Mutations in a nanobody designed against an Imm33-like protein

The target is an Imm33-like domain-containing protein from Paraburkholderia, or possibly one domain of it.

Target sequence: MKNKSDTLEDLQKETCRKYDLSAIAPEGTVAVALDTIGKFPIYGERVALKDGEEVSWFFHCKSFFSKVDSYKSVQTEQLKDILPAASKFLGLPHGSGFVLDAEGNEQVWAIQNGAMGVRVQSHI

Starting nanobody, numbered sequentially rather than by an antibody scheme: QVQLVESGGGLVQVGGSLRLSCVVSGSVSSLELMGWYRQAPGKRREMVADIRDDGDTDYAGSVKGRFTISRDNAKKTSYLQMNNVKPEDTGVYYCRLNSGWVYWGQGTQVTVSS

The predicted pose of the binder on its target:
């Protein structure tokens, strides 16, 4: 029986490799706008951590303001149960983000060498 | 093809004012959320302000009371009015559009001089 952690880590590395990014392990806690779950597109953004901060990932679905009060802390291991399609992106480096639509098309942005790179990939 | 083009950046004296514009060209399904982000050298990119299609706004605490975001839907344009600028406002300002996908502008430099 495979460890879920090992399988997810491999998927995160593969996703990052697809965009020429090195995977960075997620923190143990992420922020999720739980009242938006079940809608599309799925948005994720990974912000740089300031001193003392423990949460870099912010997820929401469908367009809305990213108000702090809307996000709830969730254990990263639980993201598979709450927002499974987002789990493969957890390794994106700080400063990155993604959009995933209902058809499986995705967009990833990241800063590389001081410039914003945006890539779009259609579903298979 | 969607493009976001910032303009209005440049040199401004401490305490002065500057207005940034971001024009969206190309076909988009909606102008759901328009925003401005900034990045200073050696700092993380941070949200400055955003404005929803219903007019609701949000601001970073560091700019509240000094900056005002607005939009002109007919011109597909967002504006960032920067008043009483400070040295810490120096950086590259990026406009952003959420319209299903996320679109970014190329950035415009703002430099606050004493």
């Amino acid at each position: 029986m495979k460890n879920k952690s090992d399988t997810l880590e491999d998927l995160q590395k593969e996703t990052c490799r697809k965009y020429d990014l090195s995977a960075i392990a997620p923190e143990g806690t992420v922020a999720v706008a739980l009242d938006t779950i079940g809608k599309f597109p799925i948005y994720g953004e990974r912000v740089a951590l300031k001193d003392g901060e423990e949460v870099s990932w912010f997820f929401h679905c469908k367009s809305f303001f990213s108000k702090v009060d809307s996000y709830k802390s969730v254990q990263t291991e639980q993201l598979k149960d709450i927002l499974p399609a987002a789990s493969k992106f957890l390794g994106l480096p700080h400063g990155s983000g993604f959009v995933l639509d209902a058809e499986g098309n995705e967009q990833v942005w990241a800063i590389q060498n001081g410039a914003m790179g945006v890539r779009v990939q259609s579903h298979i | 093809q969607v493009q976001l083009v910032e303009s209005g950046g440049g040199l401004v004296q401490v305490g002065g004012s500057l207005r940034l514009s971001c024009v969206v060209s190309g076909s988009v399904s909606s102008l759901e959320l328009m925003g401005w982000y900034r990045q200073a050298p050696g700092k993380r990119r941070e949200m400055v302000a955003d404005i929803r299609d219903d007019g609701d706004t949000d601001y970073a605490g560091s700019v509240k009371g000094r900056f005002t975001i607005s939009r002109d839907n007919a011109k597909k344009t967002s504006y960032l009015q920067m008043n009483n600028v400070k040295p810490e406002d120096t950086g590259v300002y990026y406009c952003r559009l959420n319209s299903g996908w996320v679109y970014w502008g190329q950035g415009t430099q703002v430099t606050v001089s004493s």

All structures and effects on binding are computed predictions, not measurements.

Round 1. The combined S30N, D56T and N98Y change is predicted to hurt binding severely. In the starting design, the first incumbent, Ser30 in CDR1 and Asp56 in CDR2 have no stable contact with the target, while Asn98 in CDR3 grazes target Tyr43 and Ser63. The variant has no reliable bound structure, and this round alone cannot show which mutation is responsible.

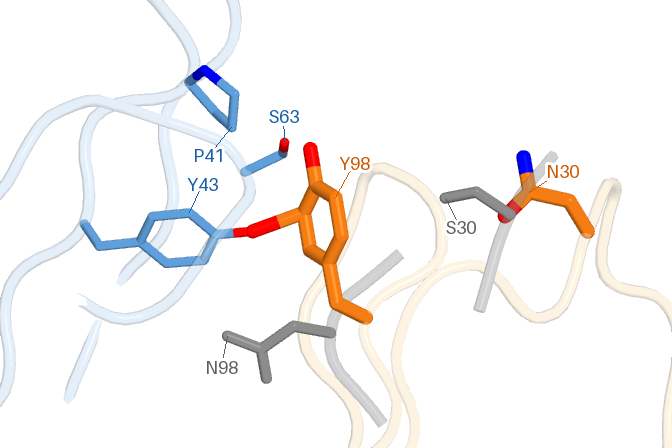
N98Y and S30N near target Pro41, Tyr43 and Ser63, with old side chains in gray, new ones in orange and target residues in blue. Dashes in these pictures mark polar contacts in a single prediction; some don't hold up in repeat predictions, and the text doesn't count them.

Round 2. Due to N98Y alone, the predicted interaction is badly undermined. The light contact with target Tyr43 and Ser63 gives way to an uncertain placement of the whole nanobody. A large aromatic ring probably does not fit where the short amide sits. This mutation is enough to account for round 1, leaving its two companions untested.

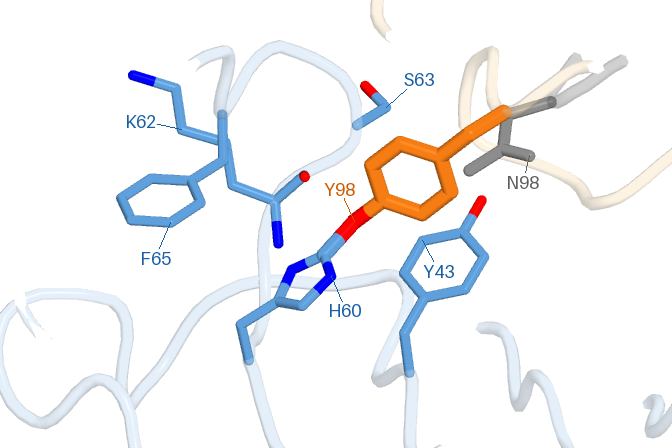
N98Y near target Tyr43, Ser63 and Phe65.

Round 3. The likely effect of I51W, G100A and W101L is that binding gets much weaker. Ile51 in CDR2 makes no lasting target contact. In CDR3, the Gly100 backbone hydrogen-bonds to target Tyr43, and Trp101 lies against target Val99, Asn105, Glu106 and Gln107. Leucine offers less surface than tryptophan, which may contribute to the loss of a dependable pose, but the mutations are not separated.

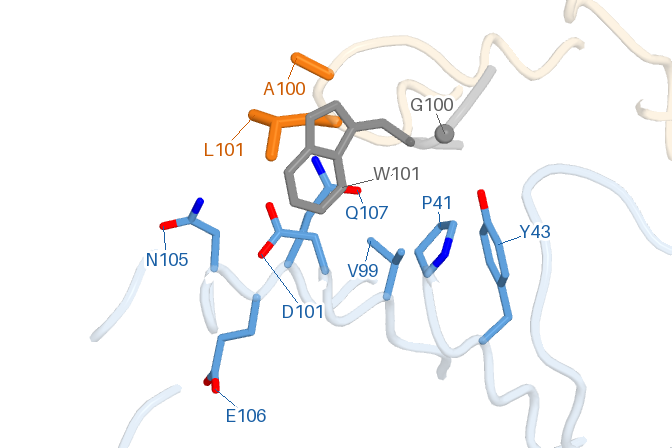
W101L and G100A near target Tyr43, Val99, Asn105 and Gln107.

Round 4. Benchmarked against the incumbent, the E32D, G100D and V102P variant ranks far lower for predicted binding. Before mutation, Glu32 in CDR1 hydrogen-bonds to target Ser63. Val102 in CDR3 rests on target Tyr43, Val99 and Trp109 and forms a backbone hydrogen bond with target Gln107. No credible complex remains. Proline lacks a backbone NH and could disrupt that pairing, while Asp100 brings negative charge near target Asp101. Either might contribute.

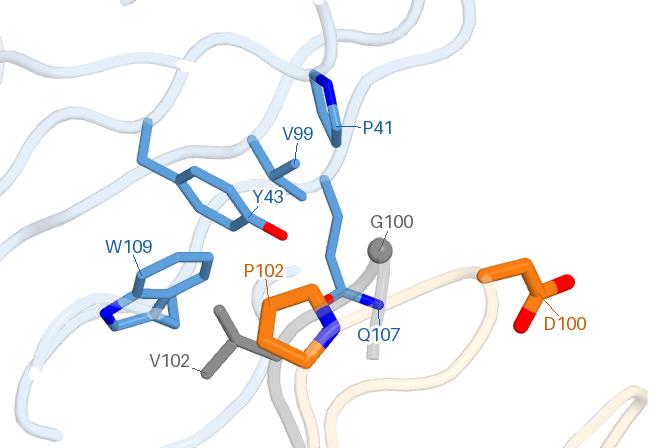
V102P and G100D near target Tyr43, Val99, Gln107 and Trp109.

Round 5. For this binder, R96Y greatly hinders predicted binding. Arg96 in CDR3 forms a salt bridge with Glu45 on a target strand. Tyrosine is uncharged and cannot replace that pairing, and the variant finds no clear position on the target. The result suggests that the charge pair is an anchor, although the ring's shape may also be a problem.

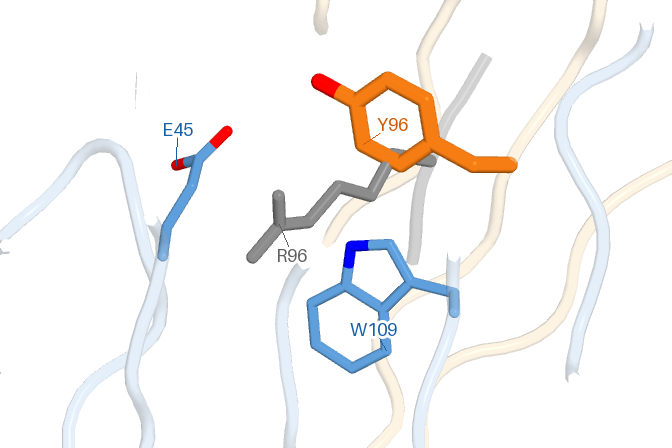
R96Y near target Glu45 and Trp109.

Round 6. If D56A, T57I and V102W go ahead, the incumbent is expected to remain much the better binder. Neither CDR2 residue contacts the target consistently, whereas Val102 is already fitted against target Tyr43, Val99 and Trp109. Crowding by the much larger tryptophan is a plausible, though not isolated, reason that the modelled complex becomes unreliable.

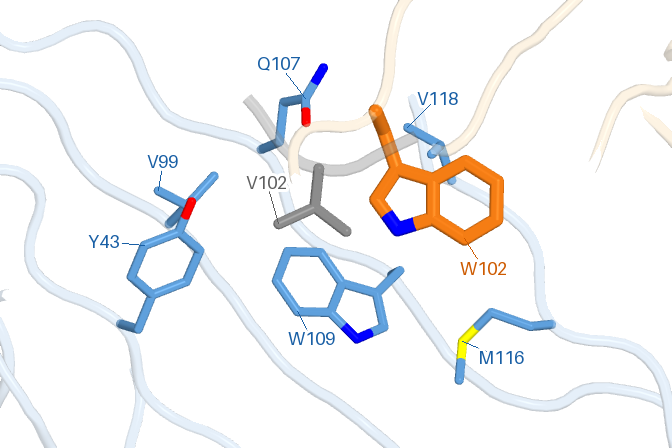
V102W near target Tyr43, Val99 and Trp109.

Round 7. The D56T, G100E and W101L change is predicted to hurt binding heavily, again leaving no well-defined pose. The original Asp56 contributes no regular contact, but the other two positions meet the target's strands. Glu100 could be repelled by target Asp101, and Leu101 would cover less of the surface around target Val99 and Gln107. Their individual effects are unresolved.

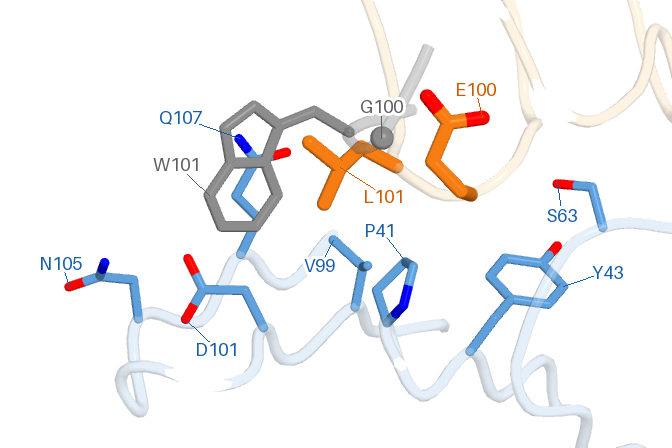
W101L and G100E near target Tyr43, Val99, Asp101 and Gln107.

Round 8. With D58N, the predicted interaction is essentially undisturbed. Asp58 in CDR2 only brushes target Lys67, and Asn58 has no persistent contact. The negative charge appears to add little at this distance from the interface. The starting design remains the incumbent.

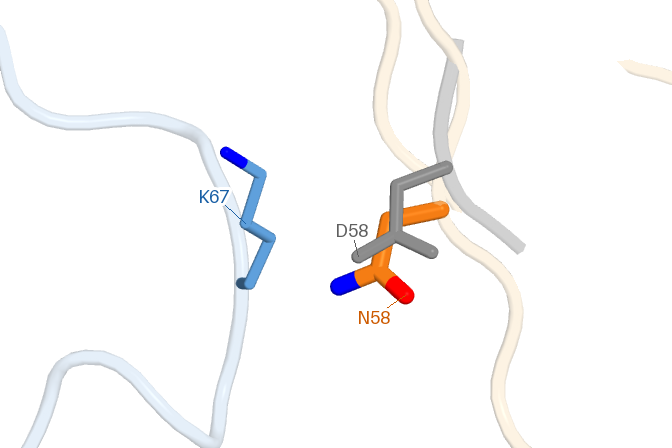
D58N near target Lys67.

Round 9. The likely effect of G100K is that binding gets stronger. Lys100 keeps the backbone hydrogen bond that glycine makes to target Tyr43, and adds packing against target Pro41 and Asp101 and a salt bridge with the latter. Its long aliphatic stem and positive tip seem well matched to this patch. Elsewhere, binder Asp56 gains a salt bridge with target Lys67, and framework Arg45 loses its hydrogen bond to the backbone of target Gly95. This variant becomes the incumbent.

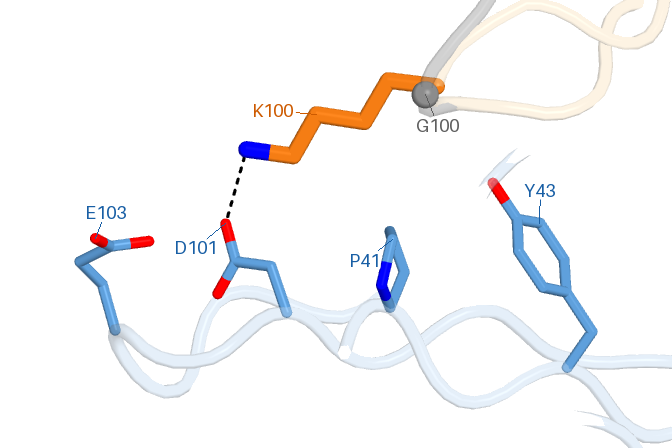
G100K near target Pro41, Tyr43, Asp101 and Glu103.

Round 10. Benchmarked against the incumbent, the L33I, D58N and S99T variant ranks about equally for predicted binding. In CDR1, Ile33 only skims target Phe64, where leucine packs properly. In CDR3, Thr99 keeps serine's faint contact with target Tyr43 and adds one with Phe64. Position 58 stays marginally in touch with target Lys67. Binder Glu32 loses its packing on target Ser63 and the Asp56 salt bridge disappears, with no evident net cost. The mutations are not retained.

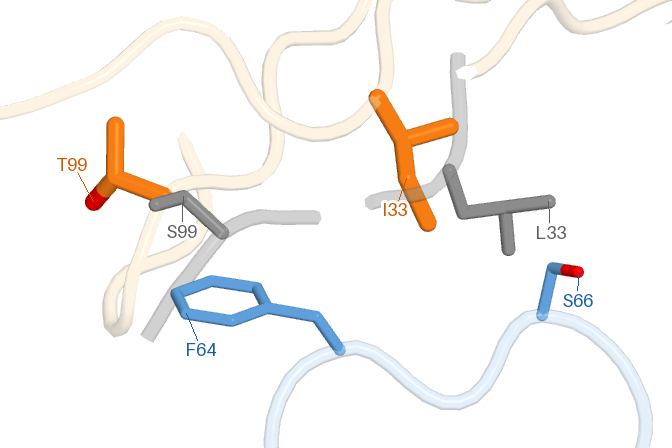
L33I and S99T near target Phe64 and Ser66.

Round 11. For this binder, V102E is predicted to hinder binding drastically. The incumbent's valine sits against target Trp109 while its backbone bonds to target Gln107. With glutamate, the nanobody cannot be placed with confidence. Putting a carboxylate against this largely nonpolar surface probably costs hydration without supplying a partner for the charge.

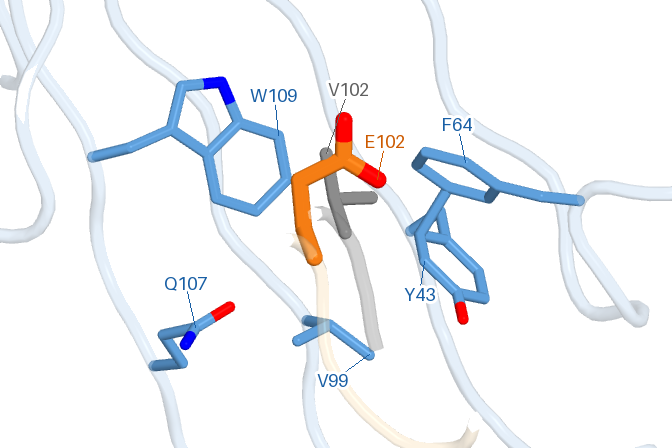
V102E near target Tyr43, Val99, Gln107 and Trp109.

Round 12. If L33F, R52L and V102Q go ahead, the incumbent is expected to stay far ahead as a binder. Leu33 packs against target Phe64, which Arg52 in CDR2 just reaches, and Val102 contacts target Trp109 and Gln107. The variant yields no trustworthy arrangement. Glutamine resembles the glutamate of round 11 in shape and is also polar, making it a suspect, but the other mutations cannot be excluded.

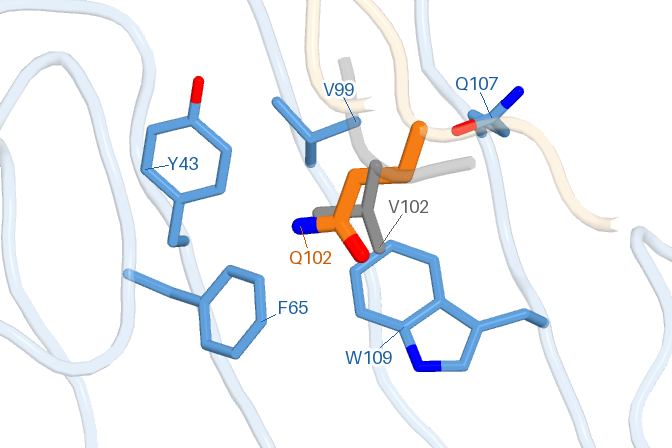
V102Q near target Tyr43, Val99, Gln107 and Trp109.

Round 13. The W101Y change hurts predicted binding, though the complex holds together. Binder Trp101 spans target Val99, Asp101, Asn105, Glu106 and Gln107. Tyrosine keeps the packing on Val99 and Gln107 and hydrogen-bonds to target Asp101, but no longer covers Asn105 or Glu106. The new bond apparently does not make up for the smaller ring, and tryptophan stays.

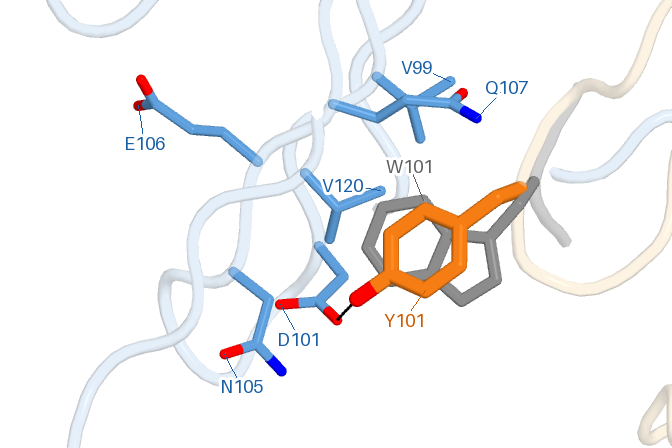
W101Y near target Val99, Asp101, Asn105, Glu106 and Gln107.

Round 14. With D56I, the modelled interaction is about as strong as before. The salt bridge from Asp56 to target Lys67 is lost and isoleucine makes no stable contact in its place, while binder Arg45 regains its hydrogen bond to the backbone of target Gly95. The bridge may be worth little, or the two changes may cancel. The incumbent is unchanged.

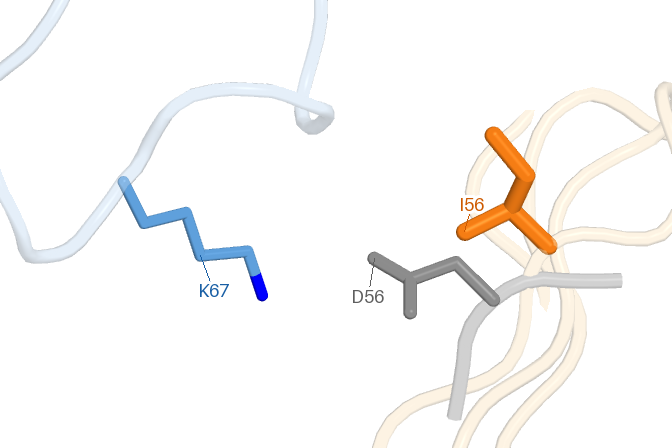
D56I near target Lys67.

Round 15. The likely effect of D56I, N98D and V102I is that binding gets stronger. Asp98 packs against target Phe64, where the incumbent's asparagine has no consistent contact. Ile102 preserves valine's backbone bond to target Gln107 and its packing on Trp109, and also reaches Tyr43. Ile56 again gives up the bridge to target Lys67.

The pose shifts, so that binder Asp50 in CDR2 now pairs with Lys67 and framework Tyr94 meets target Val118. Binder Glu32 leaves target Ser63, and framework Trp104 leaves target Met116. Since D56I alone is neutral, the CDR3 mutations are the likelier source of the gain, but neither can be credited individually. All three are carried into the new incumbent.

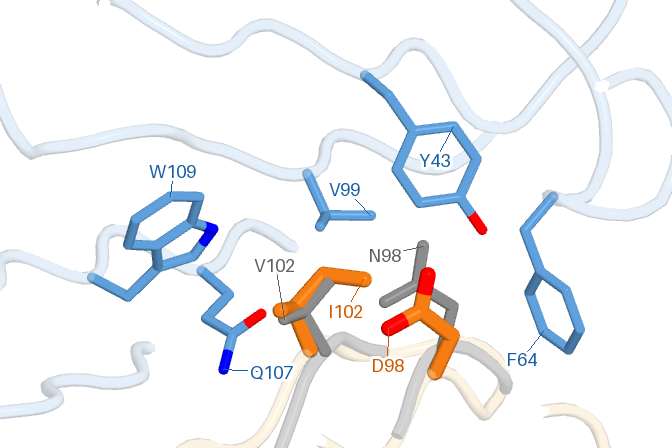
V102I and N98D near target Tyr43, Phe64, Gln107 and Trp109.

Round 16. Benchmarked against the incumbent, the E32W, K100D and I102L variant ranks much lower for predicted binding and has no convincing pose. It alters the packing of Glu32 on target Phe64 and Phe65, the salt bridge from Lys100 to target Asp101, and the fit of Ile102 against target Tyr43 and Trp109. The charge reversal would be expected to repel Asp101, but its share of the loss is unknown.

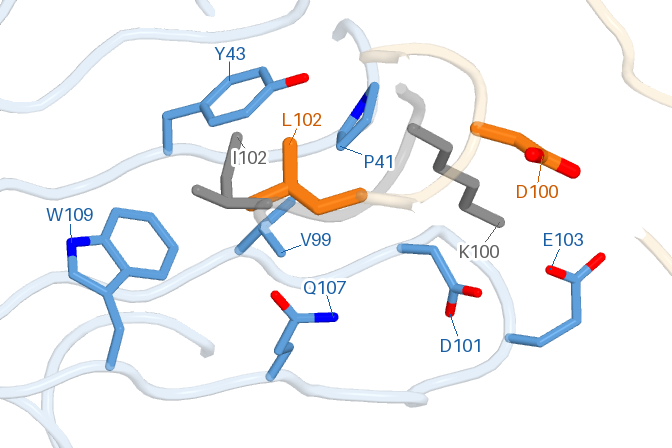
I102L and K100D near target Tyr43, Asp101 and Trp109.

Round 17. For this binder, L33Y, D50T and D58Q together are predicted to be binding-neutral. Tyr33 lies against target Phe65, whereas leucine contacts Phe64. Thr50 loses the salt bridge to target Lys67, which Gln58 merely grazes, as aspartate does. This target loop appears to accept several arrangements, although gains and losses could offset each other. The incumbent is kept.

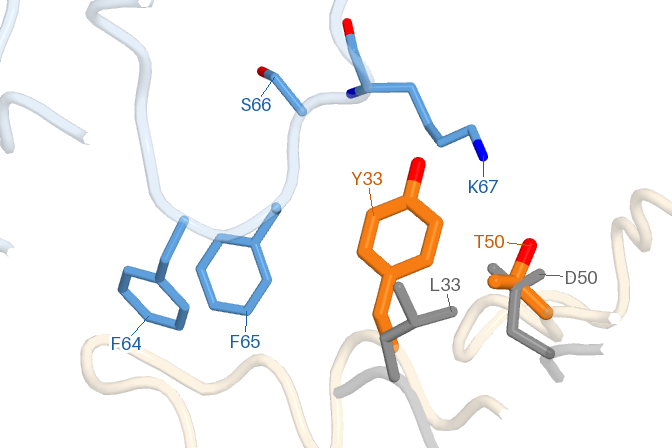
L33Y and D50T near target Phe64, Phe65 and Lys67.

Round 18. If I102L goes ahead, the incumbent is predicted to be the better binder by a wide margin. Isoleucine contacts target Tyr43 and Trp109 and bonds through its backbone to Gln107, yet its isomer gives no reliable complex. Hydrophobicity alone therefore seems insufficient. Valine and isoleucine both branch at the beta carbon, which favors an extended backbone and may provide the shape this site needs. I102L could also explain round 16 by itself.

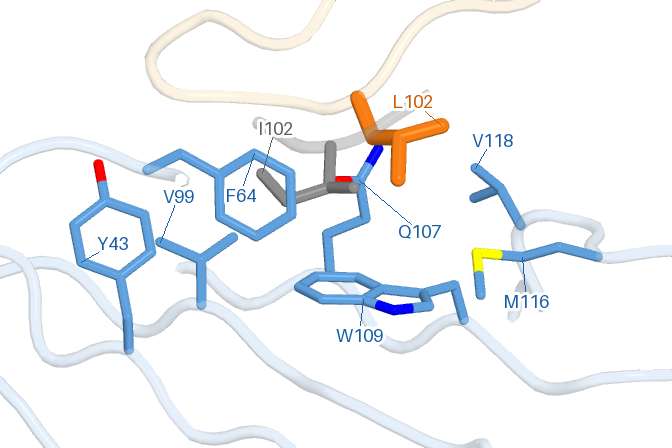
I102L near target Tyr43, Val99, Gln107 and Trp109.

Round 19. The S99I change is neutral for predicted binding. Binder Ser99 lightly touches target Tyr43 and Phe64, and the larger isoleucine establishes no stable contact. Framework Arg44 gains packing on target Val47 and Ile102 on target Val99, while binder Arg52 loses target Phe65. These small adjustments bring no net advantage, and serine is retained.

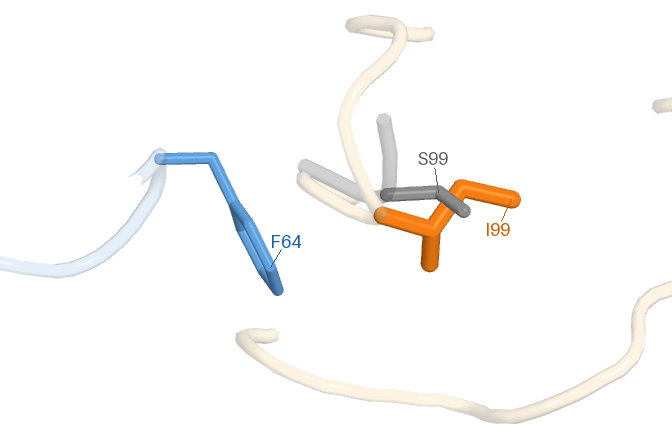
S99I near target Phe64.

The best design overall is the round 15 variant, which carries D56I, N98D, G100K and V102I. Its interface is modelled with confidence, and its predicted binding is far better than that of the start.

Final sequence: QVQLVESGGGLVQVGGSLRLSCVVSGSVSSLELMGWYRQAPGKRREMVADIRDDGITDYAGSVKGRFTISRDNAKKTSYLQMNNVKPEDTGVYYCRLDSKWIYWGQGTQVTVSS

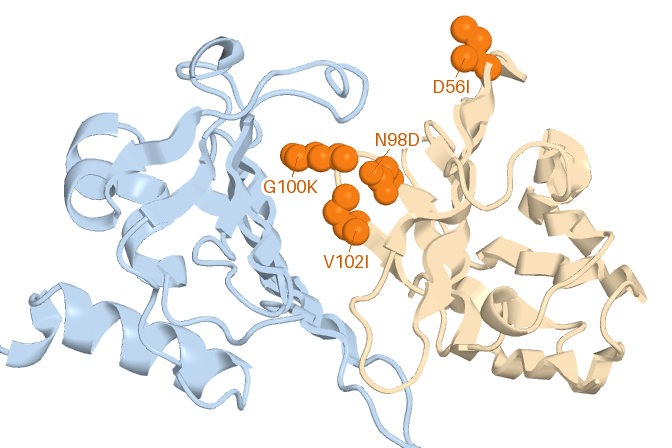
The final complex, with the target in pale blue, the binder in pale orange and side chains that differ from the start as orange spheres.

The predictions favor a binder whose CDR3 fits closely against the target's strands. They favor arginine at binder position 96 opposite target Glu45, lysine at 100 opposite target Asp101, and the broad ring of tryptophan at 101 across target Val99 and Asn105 to Gln107. Position 102 suits a beta-branched hydrophobic residue, valine or isoleucine, that packs on target Trp109 and keeps the backbone bond to Gln107. Position 98 accommodates a short side chain, asparagine or aspartate.

The framework adds contacts that no round tests directly: Arg44 pairs with target Glu53, and Tyr94 and Trp104 cover target Ile111 and Val118. Binder positions 33, 50, 56, 58 and 99 appear more tolerant, and the salt bridges to target Lys67 seem dispensable.

The predictions argue against tyrosine at binder position 96, 98 or 101, and against leucine or glutamate at 102. Acidic residues at 100, leucine at 101, and proline, tryptophan or glutamine at 102 also look unfavorable, though that evidence comes only from combined mutations.